User: My target is an anti-sigma factor antagonist from Pseudonocardiaceae, possibly just one domain of it, and my binder is an antibody Fv.

Target: MTDGNEPPTTRISDSPGSSTVHVELVSNDEGRITLCGEIDHGVAPQLDDALDQLLAEGADRLVVDFQRLSFFDSACISALVRAHARVTERGGTVKLVNVDQYAHRVLQISGLLPLFDIEPET

Starting design: VH: QVQLVQSGAEVKKPGSSVKVSCKASGGTFSYIVISWVRQAPGQGLEYLGYILLRSGFTRYNQKFKGRVTITADKSTSTAYMELSSLRSEDTAVYYCARDDPSGSGDNPFDYWGQGTMVTVSS VL: DVVMTQSPLSLPVTLGQPASISCRSSQSLLRKSDIYKFYWFQQRPGQSPRRLIYKISERDSGVPDRFSGSGSGTDFTLKISRVEAEDVGVYYCMQRRFKTKTFGQGTKLEIK

Predicted starting complex, target first:
Amino acid sequence: MTDGNEPPTTRISDSPGSSTVHVELVSNDEGRITLCGEIDHGVAPQLDDALDQLLAEGADRLVVDFQRLSFFDSACISALVRAHARVTERGGTVKLVNVDQYAHRVLQISGLLPLFDIEPET
Amino acid sequence: QVQLVQSGAEVKKPGSSVKVSCKASGGTFSYIVISWVRQAPGQGLEYLGYILLRSGFTRYNQKFKGRVTITADKSTSTAYMELSSLRSEDTAVYYCARDDPSGSGDNPFDYWGQGTMVTVSS
Amino acid sequence: DVVMTQSPLSLPVTLGQPASISCRSSQSLLRKSDIYKFYWFQQRPGQSPRRLIYKISERDSGVPDRFSGSGSGTDFTLKISRVEAEDVGVYYCMQRRFKTKTFGQGTKLEIK
Repeated sequence: MTDGNEPPTTRISDSPGSSTVHVELVSNDEGRITLCGEIDHGVAPQLDDALDQLLAEGADRLVVDFQRLSFFDSACISALVRAHARVTERGGTVKLVNVDQYAHRVLQISGLLPLFDIEPET
Repeated sequence: QVQLVQSGAEVKKPGSSVKVSCKASGGTFSYIVISWVRQAPGQGLEYLGYILLRSGFTRYNQKFKGRVTITADKSTSTAYMELSSLRSEDTAVYYCARDDPSGSGDNPFDYWGQGTMVTVSS
Repeated sequence: DVVMTQSPLSLPVTLGQPASISCRSSQSLLRKSDIYKFYWFQQRPGQSPRRLIYKISERDSGVPDRFSGSGSGTDFTLKISRVEAEDVGVYYCMQRRFKTKTFGQGTKLEIK
């Protein structure tokens, strides 16, 4: 179905060093957020914006894709915690996919491993 | 205490455009969705679309594709709905309503504006 | 688009008697989660709509307990156990399970 609606405010970047958050509604119930590059204080609000969009569209299953993520800090961690709280409060679920050893370590140190259904990279 | 205040009634000629404003005040407005709904005289409610005030993302009812534009001024917490190429069948009361996707996300249309009568006549 | 069909469209009721309004969707609103995207609204004469029921059966703050909602899948019902004069108005069901939110055509409740 072509509806002509505007894309999310988040931008997609393929360039090394470029950082953005991409959002996609995979189905009526499932949304995908792709973290690209370095997600720090300047970029982490895009994750909140992406979640706002998915929740307004009625999604209750969230997949956060780490495949293109190179770095994230406490701002991104805080945004992930907020996303988990907002989605689970609605009775939904959050899954992290393509989580490499670096990201897994950061999540572990931050105490976030128990919160998420984590699928490591292949 | 949350209030949605709309601009005043308008009389328009066929073929022209109308822009209705909706100012949100009172309460907390982080992550606010403003939706637009219309009601032709003696008829039911018809959904037009929404905007996320923070990001500016919009989605429209496909029926109104190309004729409705929803915008926002985040600094004044005001949303705008513009309907172009007006016809007599566009005569209706136009409402804005809030959907708060923060928290549980179970609050669609929990607050409504007072309505703006738009009359399209020669 | 999902079509929401209400019945009856006109509902005259004697004060103090029960009332029941049906809403049927053209597609199942069934979800795996506990959160349902089905709502009831009331519009009193000359007023803006107000939400009465969210998540099929949850009453909004300030809604009297004589209002109750039920249903699942495609069939939903709003009941008023004892109609009062203040209940006069038009009642709308609404779904937002799907991208385009759609309302039923409305049921006008009147006192006989």

What is the binding site like?

Reply: It is a largely acidic surface. Target residues D48, D49, D52 and E57 lie along a helix with Q53, L55 and A56. Nearby loops supply N28, D29 and D60, and another helical stretch carries R86, E89 and R90.

Binder residues are marked HC for the heavy chain or LC for the light chain, and unmarked residues are the target's. Numbering is sequential along each chain. All structures and binding outcomes here are computed predictions, not measurements.

User: Can you tell me whether HC Y50V/LC K37Y damages the interface?

Reply: Yes, binding likely suffers greatly. In the starting design, HC Y50 in CDR-H2 rests against A56 and hydrogen bonds to E57, while LC K37 in CDR-L1 sits near the similarly charged R90. Valine lacks tyrosine's reach and hydroxyl, which may matter, but the variant cannot be placed reliably and either substitution could be responsible.

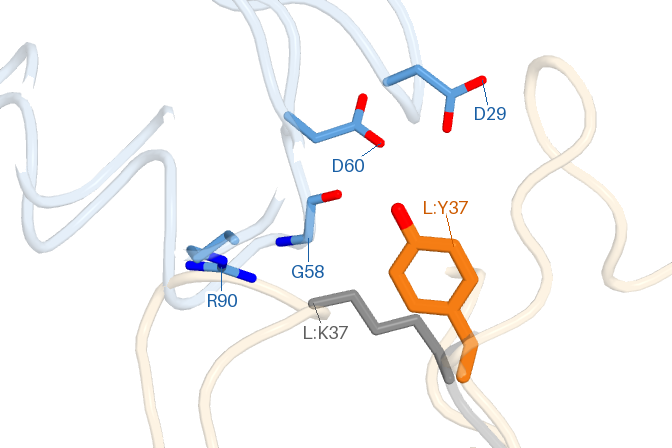
LC K37Y is overlaid on the earlier pose near D29, G58, D60 and R90, with the old side chain gray, the new one orange and target residues blue. Only one of the repeated predictions is pictured each time, with dashes for its possible hydrogen bonds; the text goes by what most predictions agree on, which may be fewer bonds.

User: Say whether HC Y50R/LC K37A raises binding.

Reply: It doesn't; predicted binding drops sharply. Arginine might seem a good partner for E57, and alanine removes a positive charge near R90, yet no dependable bound structure emerges. Losing the HC Y50 ring and hydroxyl is again a plausible cause, though LC K37 changes too.

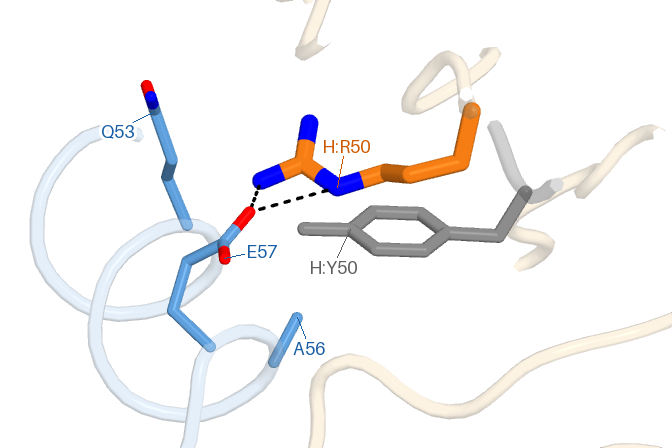
HC Y50R is shown with target Q53, A56 and E57.

User: Would the LC K99R variant hurt the binder's grip on the target?

Reply: No, binding should hold steady. This CDR-L3 lysine only grazes L25, N28 and E57. Arginine settles against L25, and LC R31 gains a hydrogen bond to the G58 backbone, but these bring no clear benefit. The starting design remains the best so far.

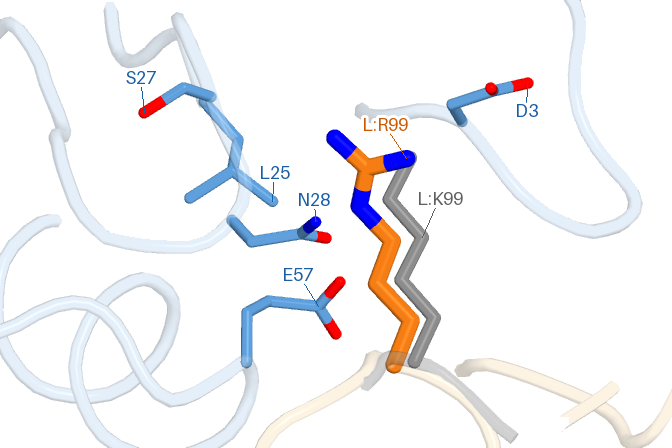
LC K99R is shown with target L25, S27, N28 and E57.

User: Does HC S104T/LC R97K damage the interface?

Reply: No, binding likely holds. In CDR-H3, threonine leans on E89, which serine only brushed. In CDR-L3, lysine loses the arginine's salt bridge to D29, and elsewhere HC R54 comes near the positive R86. Gains and losses may cancel, and the pair is not kept.

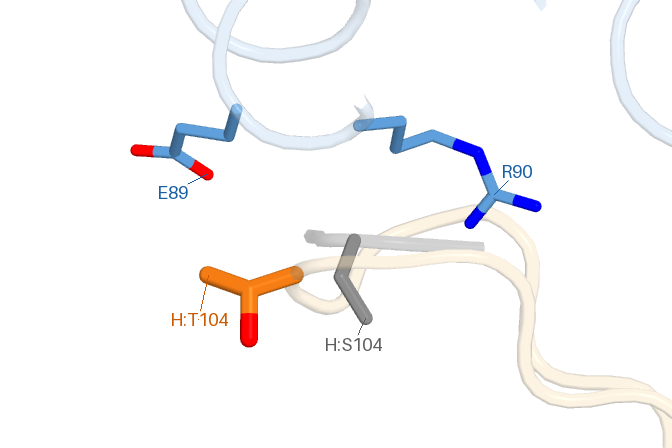
HC S104T is shown with target E89 and R90.

User: Tell me whether HC R54Y/HC F57K raises binding.

Reply: It doesn't; it is predicted to lower it greatly. In CDR-H2, HC R54 forms salt bridges with D49 and D52 and a hydrogen bond to the D48 backbone, while HC F57 lies against Q53. The variant has no trustworthy placement. Removing a positive charge from this acidic patch probably costs something, as may losing the ring against Q53.

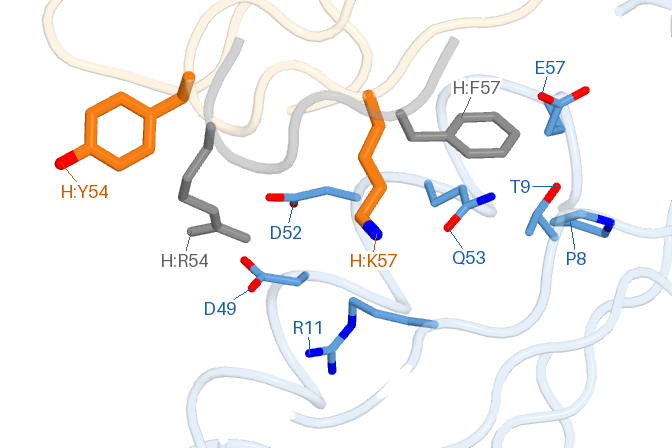
HC R54Y/HC F57K is shown with target residues including D49, D52, Q53 and E57.

User: Would HC R54N/HC S55H hurt the grip?

Reply: Yes, it is expected to weaken binding severely. Neutral asparagine cannot replace the arginine's salt bridges, and histidine adds bulk where the small HC S55 meets D49. These are inferences from the old contacts, since the new arrangement is too uncertain to read.

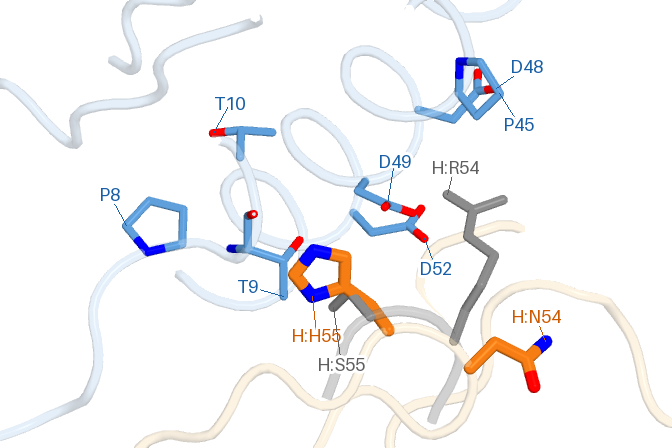
HC R54N/HC S55H is overlaid on the earlier pose, with target residues including D48, D49 and D52.

User: Can you tell me whether HC S104P/LC R31S damages the interface?

Reply: No, it likely benefits binding. In CDR-L1, serine trades the arginine's salt bridge with D60 for a hydrogen bond and also contacts D29. Its neighbors join in: the LC K32 backbone hydrogen bonds to D29, LC I35 meets D60, and LC K37 forms a salt bridge with D60.

The smaller side chain may let the whole loop approach. HC P104 only skims E89 but could stiffen CDR-H3, so neither substitution gets sole credit. This becomes the best design so far.

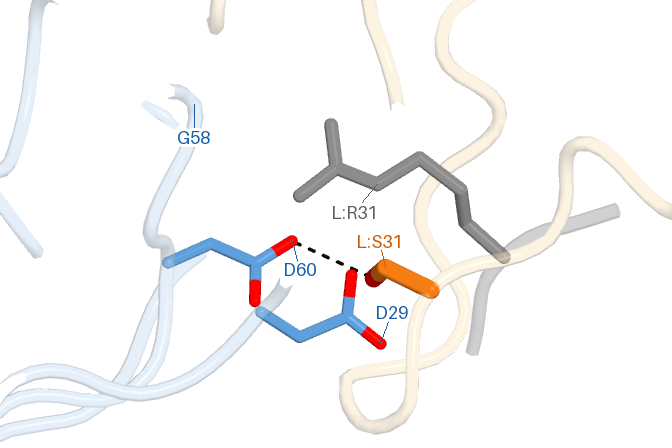
LC R31S is shown with target D29, G58 and D60.

User: Say whether HC P101L raises binding.

Reply: It does, according to the prediction. In the best design so far, this CDR-H3 proline hardly reaches R90. Leucine nestles against D52, L55 and A56, and its backbone hydrogen bonds to R90. The HC G105 backbone also bonds to R90 and HC P104 closes on E89, although HC V33 loosens from A56.

Leucine probably helps by covering the nonpolar patch on this acidic helix, and removing proline may free the backbone to adjust. The substitution is carried forward.

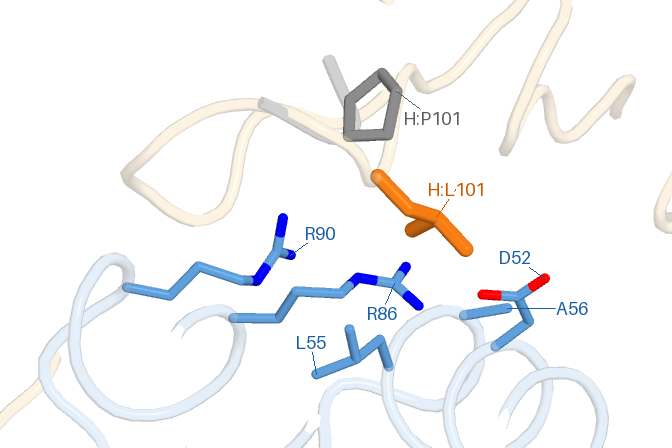
HC P101L is shown with target D52, L55, A56, R86 and R90.

User: Would LC F98N/LC T100N hurt the grip?

Reply: No, predicted binding stays level. The CDR-L3 phenylalanine rests on N28, whereas its replacement only brushes N28 and E57. LC R97 picks up contact with N28, perhaps compensating. LC position 100 has no lasting target contact either way, and neither substitution is kept.

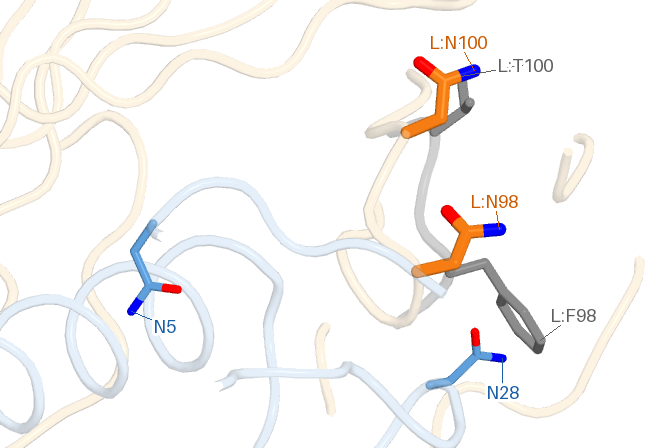
LC F98N/LC T100N is shown with target N5 and N28.

User: Does HC L101I/LC F98N damage the interface?

Reply: No, binding likely holds. Isoleucine covers D52, L55 and A56 as leucine does, keeping the backbone hydrogen bond to R90 and adding one to R86. LC N98 lies against L25, whereas phenylalanine met N28. Either branched side chain seems to suit the helix, and the best design so far is unchanged.

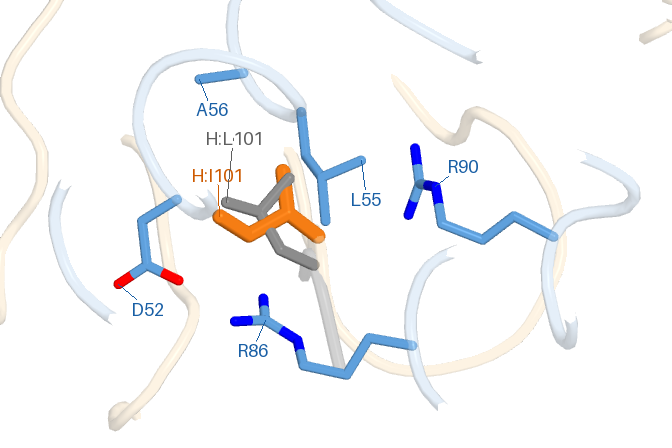
HC L101I is shown with target D52, L55, A56, R86 and R90.

User: Tell me whether HC L52N/HC R54W raises binding.

Reply: It doesn't; modelled binding falls steeply. HC L52 sits against D52 and Q53, and HC R54 pairs with the charges of D49 and D52. Afterward, asparagine scarcely meets D52 and tryptophan scarcely meets D49. CDR-H2 thus loses both close fit and charge pairing, which aromatic bulk apparently cannot replace.

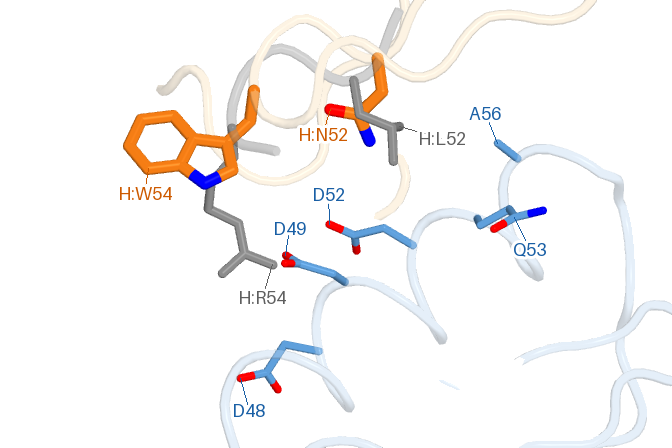
HC L52N/HC R54W is shown with target D48, D49, D52, Q53 and A56.

User: Would HC L101M/LC F98L hurt the grip?

Reply: Yes, it is predicted to weaken binding. Methionine still covers D52, L55 and A56, and LC L98 still meets N28, but the backbone hydrogen bond from HC position 101 to R90 disappears. HC Y31 also loses contact with D52 and LC S31 its hydrogen bond to D60, while HC R54 gains one to the D48 backbone. Flexible methionine may seat the loop less well, though its effect is not isolated.

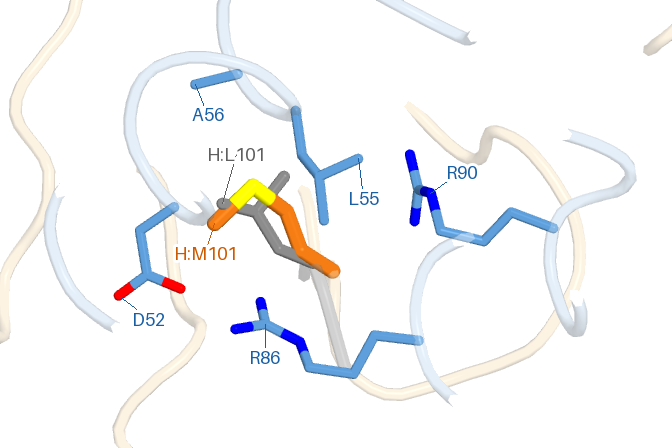
HC L101M is shown with target D52, L55, A56, R86 and R90.

User: Can you tell me whether LC I35R/LC R97T damages the interface?

Reply: No, binding likely stays about the same. Arginine exchanges isoleucine's fit against D60 and G91 for a salt bridge with D60, while threonine gives up the salt bridge with D29. The HC Y31 contact with D52 and the LC S31 hydrogen bond to D60 also go. It looks like an even trade and is not kept.

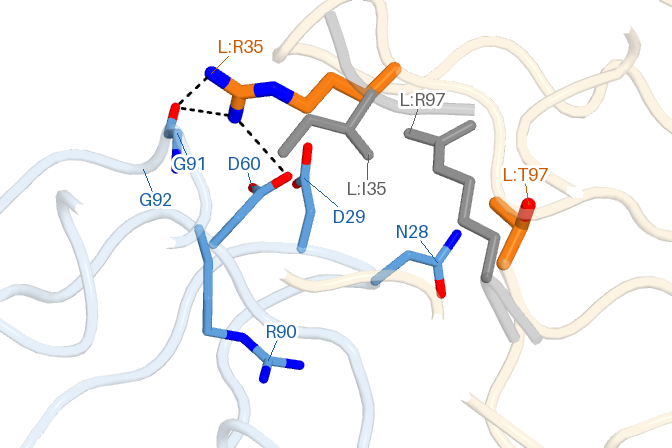
LC I35R/LC R97T is shown with target residues including N28, D29, D60 and G91.

User: Say whether HC L52I/LC I56V raises binding.

Reply: It does, in the model. Isoleucine keeps leucine's contacts with D52 and Q53 and adds A56, so branching nearer the backbone may fit this helix better. LC position 56, in CDR-L2, makes no consistent target contact before or after, but an indirect contribution cannot be excluded. Both substitutions enter the best design so far.

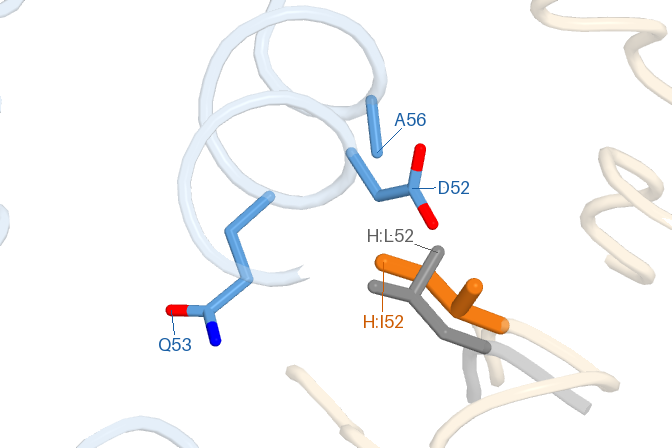
HC L52I is shown with target D52, Q53 and A56.

User: Would HC V33Y/HC Y50W hurt the grip?

Reply: Yes, binding is expected to be far weaker. Tryptophan still lies against A56 and E57 but loses tyrosine's hydrogen bond to E57. In CDR-H1, HC Y33 presses on A56, which valine only grazed, and LC R96 gains a hydrogen bond to the L55 backbone. The missing hydroxyl, or crowding from two enlarged side chains around A56, may outweigh those gains.

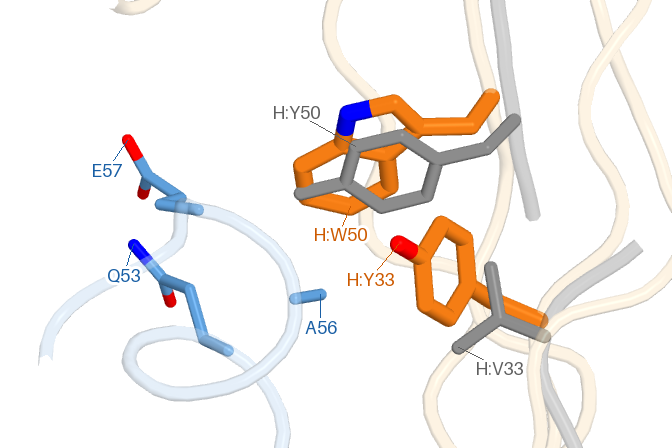
HC V33Y/HC Y50W is shown with target Q53, A56 and E57.

User: Does HC D100V/HC G105R damage the interface?

Reply: No, binding likely holds. HC V100 makes a backbone hydrogen bond to R90, which the aspartate hardly contacted, while HC R105 loses the one glycine made. The HC L101 backbone also gains a bond to R86. CDR-H3 seems to redistribute its bonds without net benefit, so the pair is not kept.

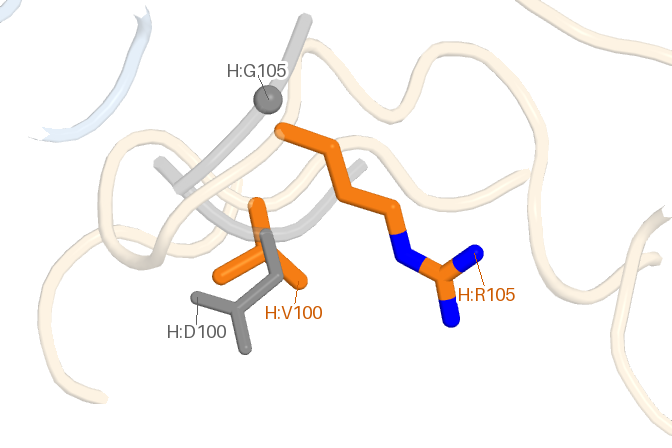
HC D100V/HC G105R is shown with no target residue near enough to be drawn.

User: Which design is best overall?

Reply: It is the one carrying HC L52I/HC P101L/HC S104P and LC R31S/LC I56V, which is predicted to bind far better than the start, with a confidently modelled interface.

Final design: VH: QVQLVQSGAEVKKPGSSVKVSCKASGGTFSYIVISWVRQAPGQGLEYLGYIILRSGFTRYNQKFKGRVTITADKSTSTAYMELSSLRSEDTAVYYCARDDLSGPGDNPFDYWGQGTMVTVSS VL: DVVMTQSPLSLPVTLGQPASISCRSSQSLLSKSDIYKFYWFQQRPGQSPRRLIYKVSERDSGVPDRFSGSGSGTDFTLKISRVEAEDVGVYYCMQRRFKTKTFGQGTKLEIK

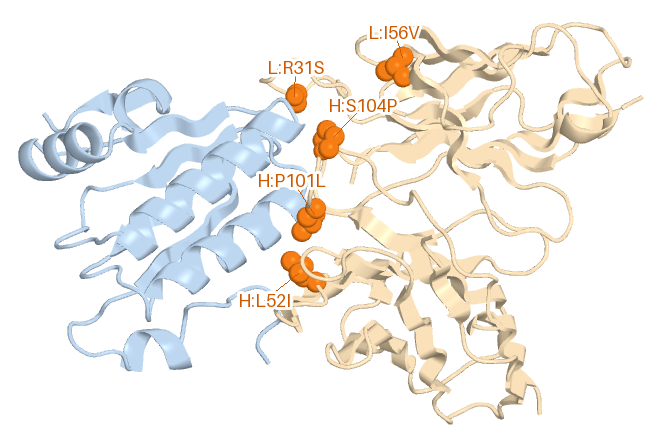
The whole final complex is shown with the target pale blue, the binder pale orange and side chains that differ from the start as orange spheres.

User: What does this target want from a binder?

Reply: The predictions favor branched nonpolar side chains against the helix from D52 to A56: isoleucine at HC 52, and leucine or isoleucine at HC 101. Around them, they favor partners for the acidic groups, with HC R54 at D52, and HC R59 and the HC Y50 hydroxyl at E57. CDR-H3 holds R90 through backbone hydrogen bonds and a salt bridge from HC D106, while HC P104 rests on E89.

At D29 and D60, the favored design has a small polar serine at LC 31, with LC K32, LC S33, LC I35 and LC K37 sharing the contacts. LC positions 97 to 100 appear more tolerant, though no variant there improves predicted binding.

The predictions argue against replacing HC Y50 or HC R54: every such variant fares far worse, although each also carries a second substitution. With the same caveat, they discourage asparagine at HC 52, methionine at HC 101 and extra aromatic bulk around A56.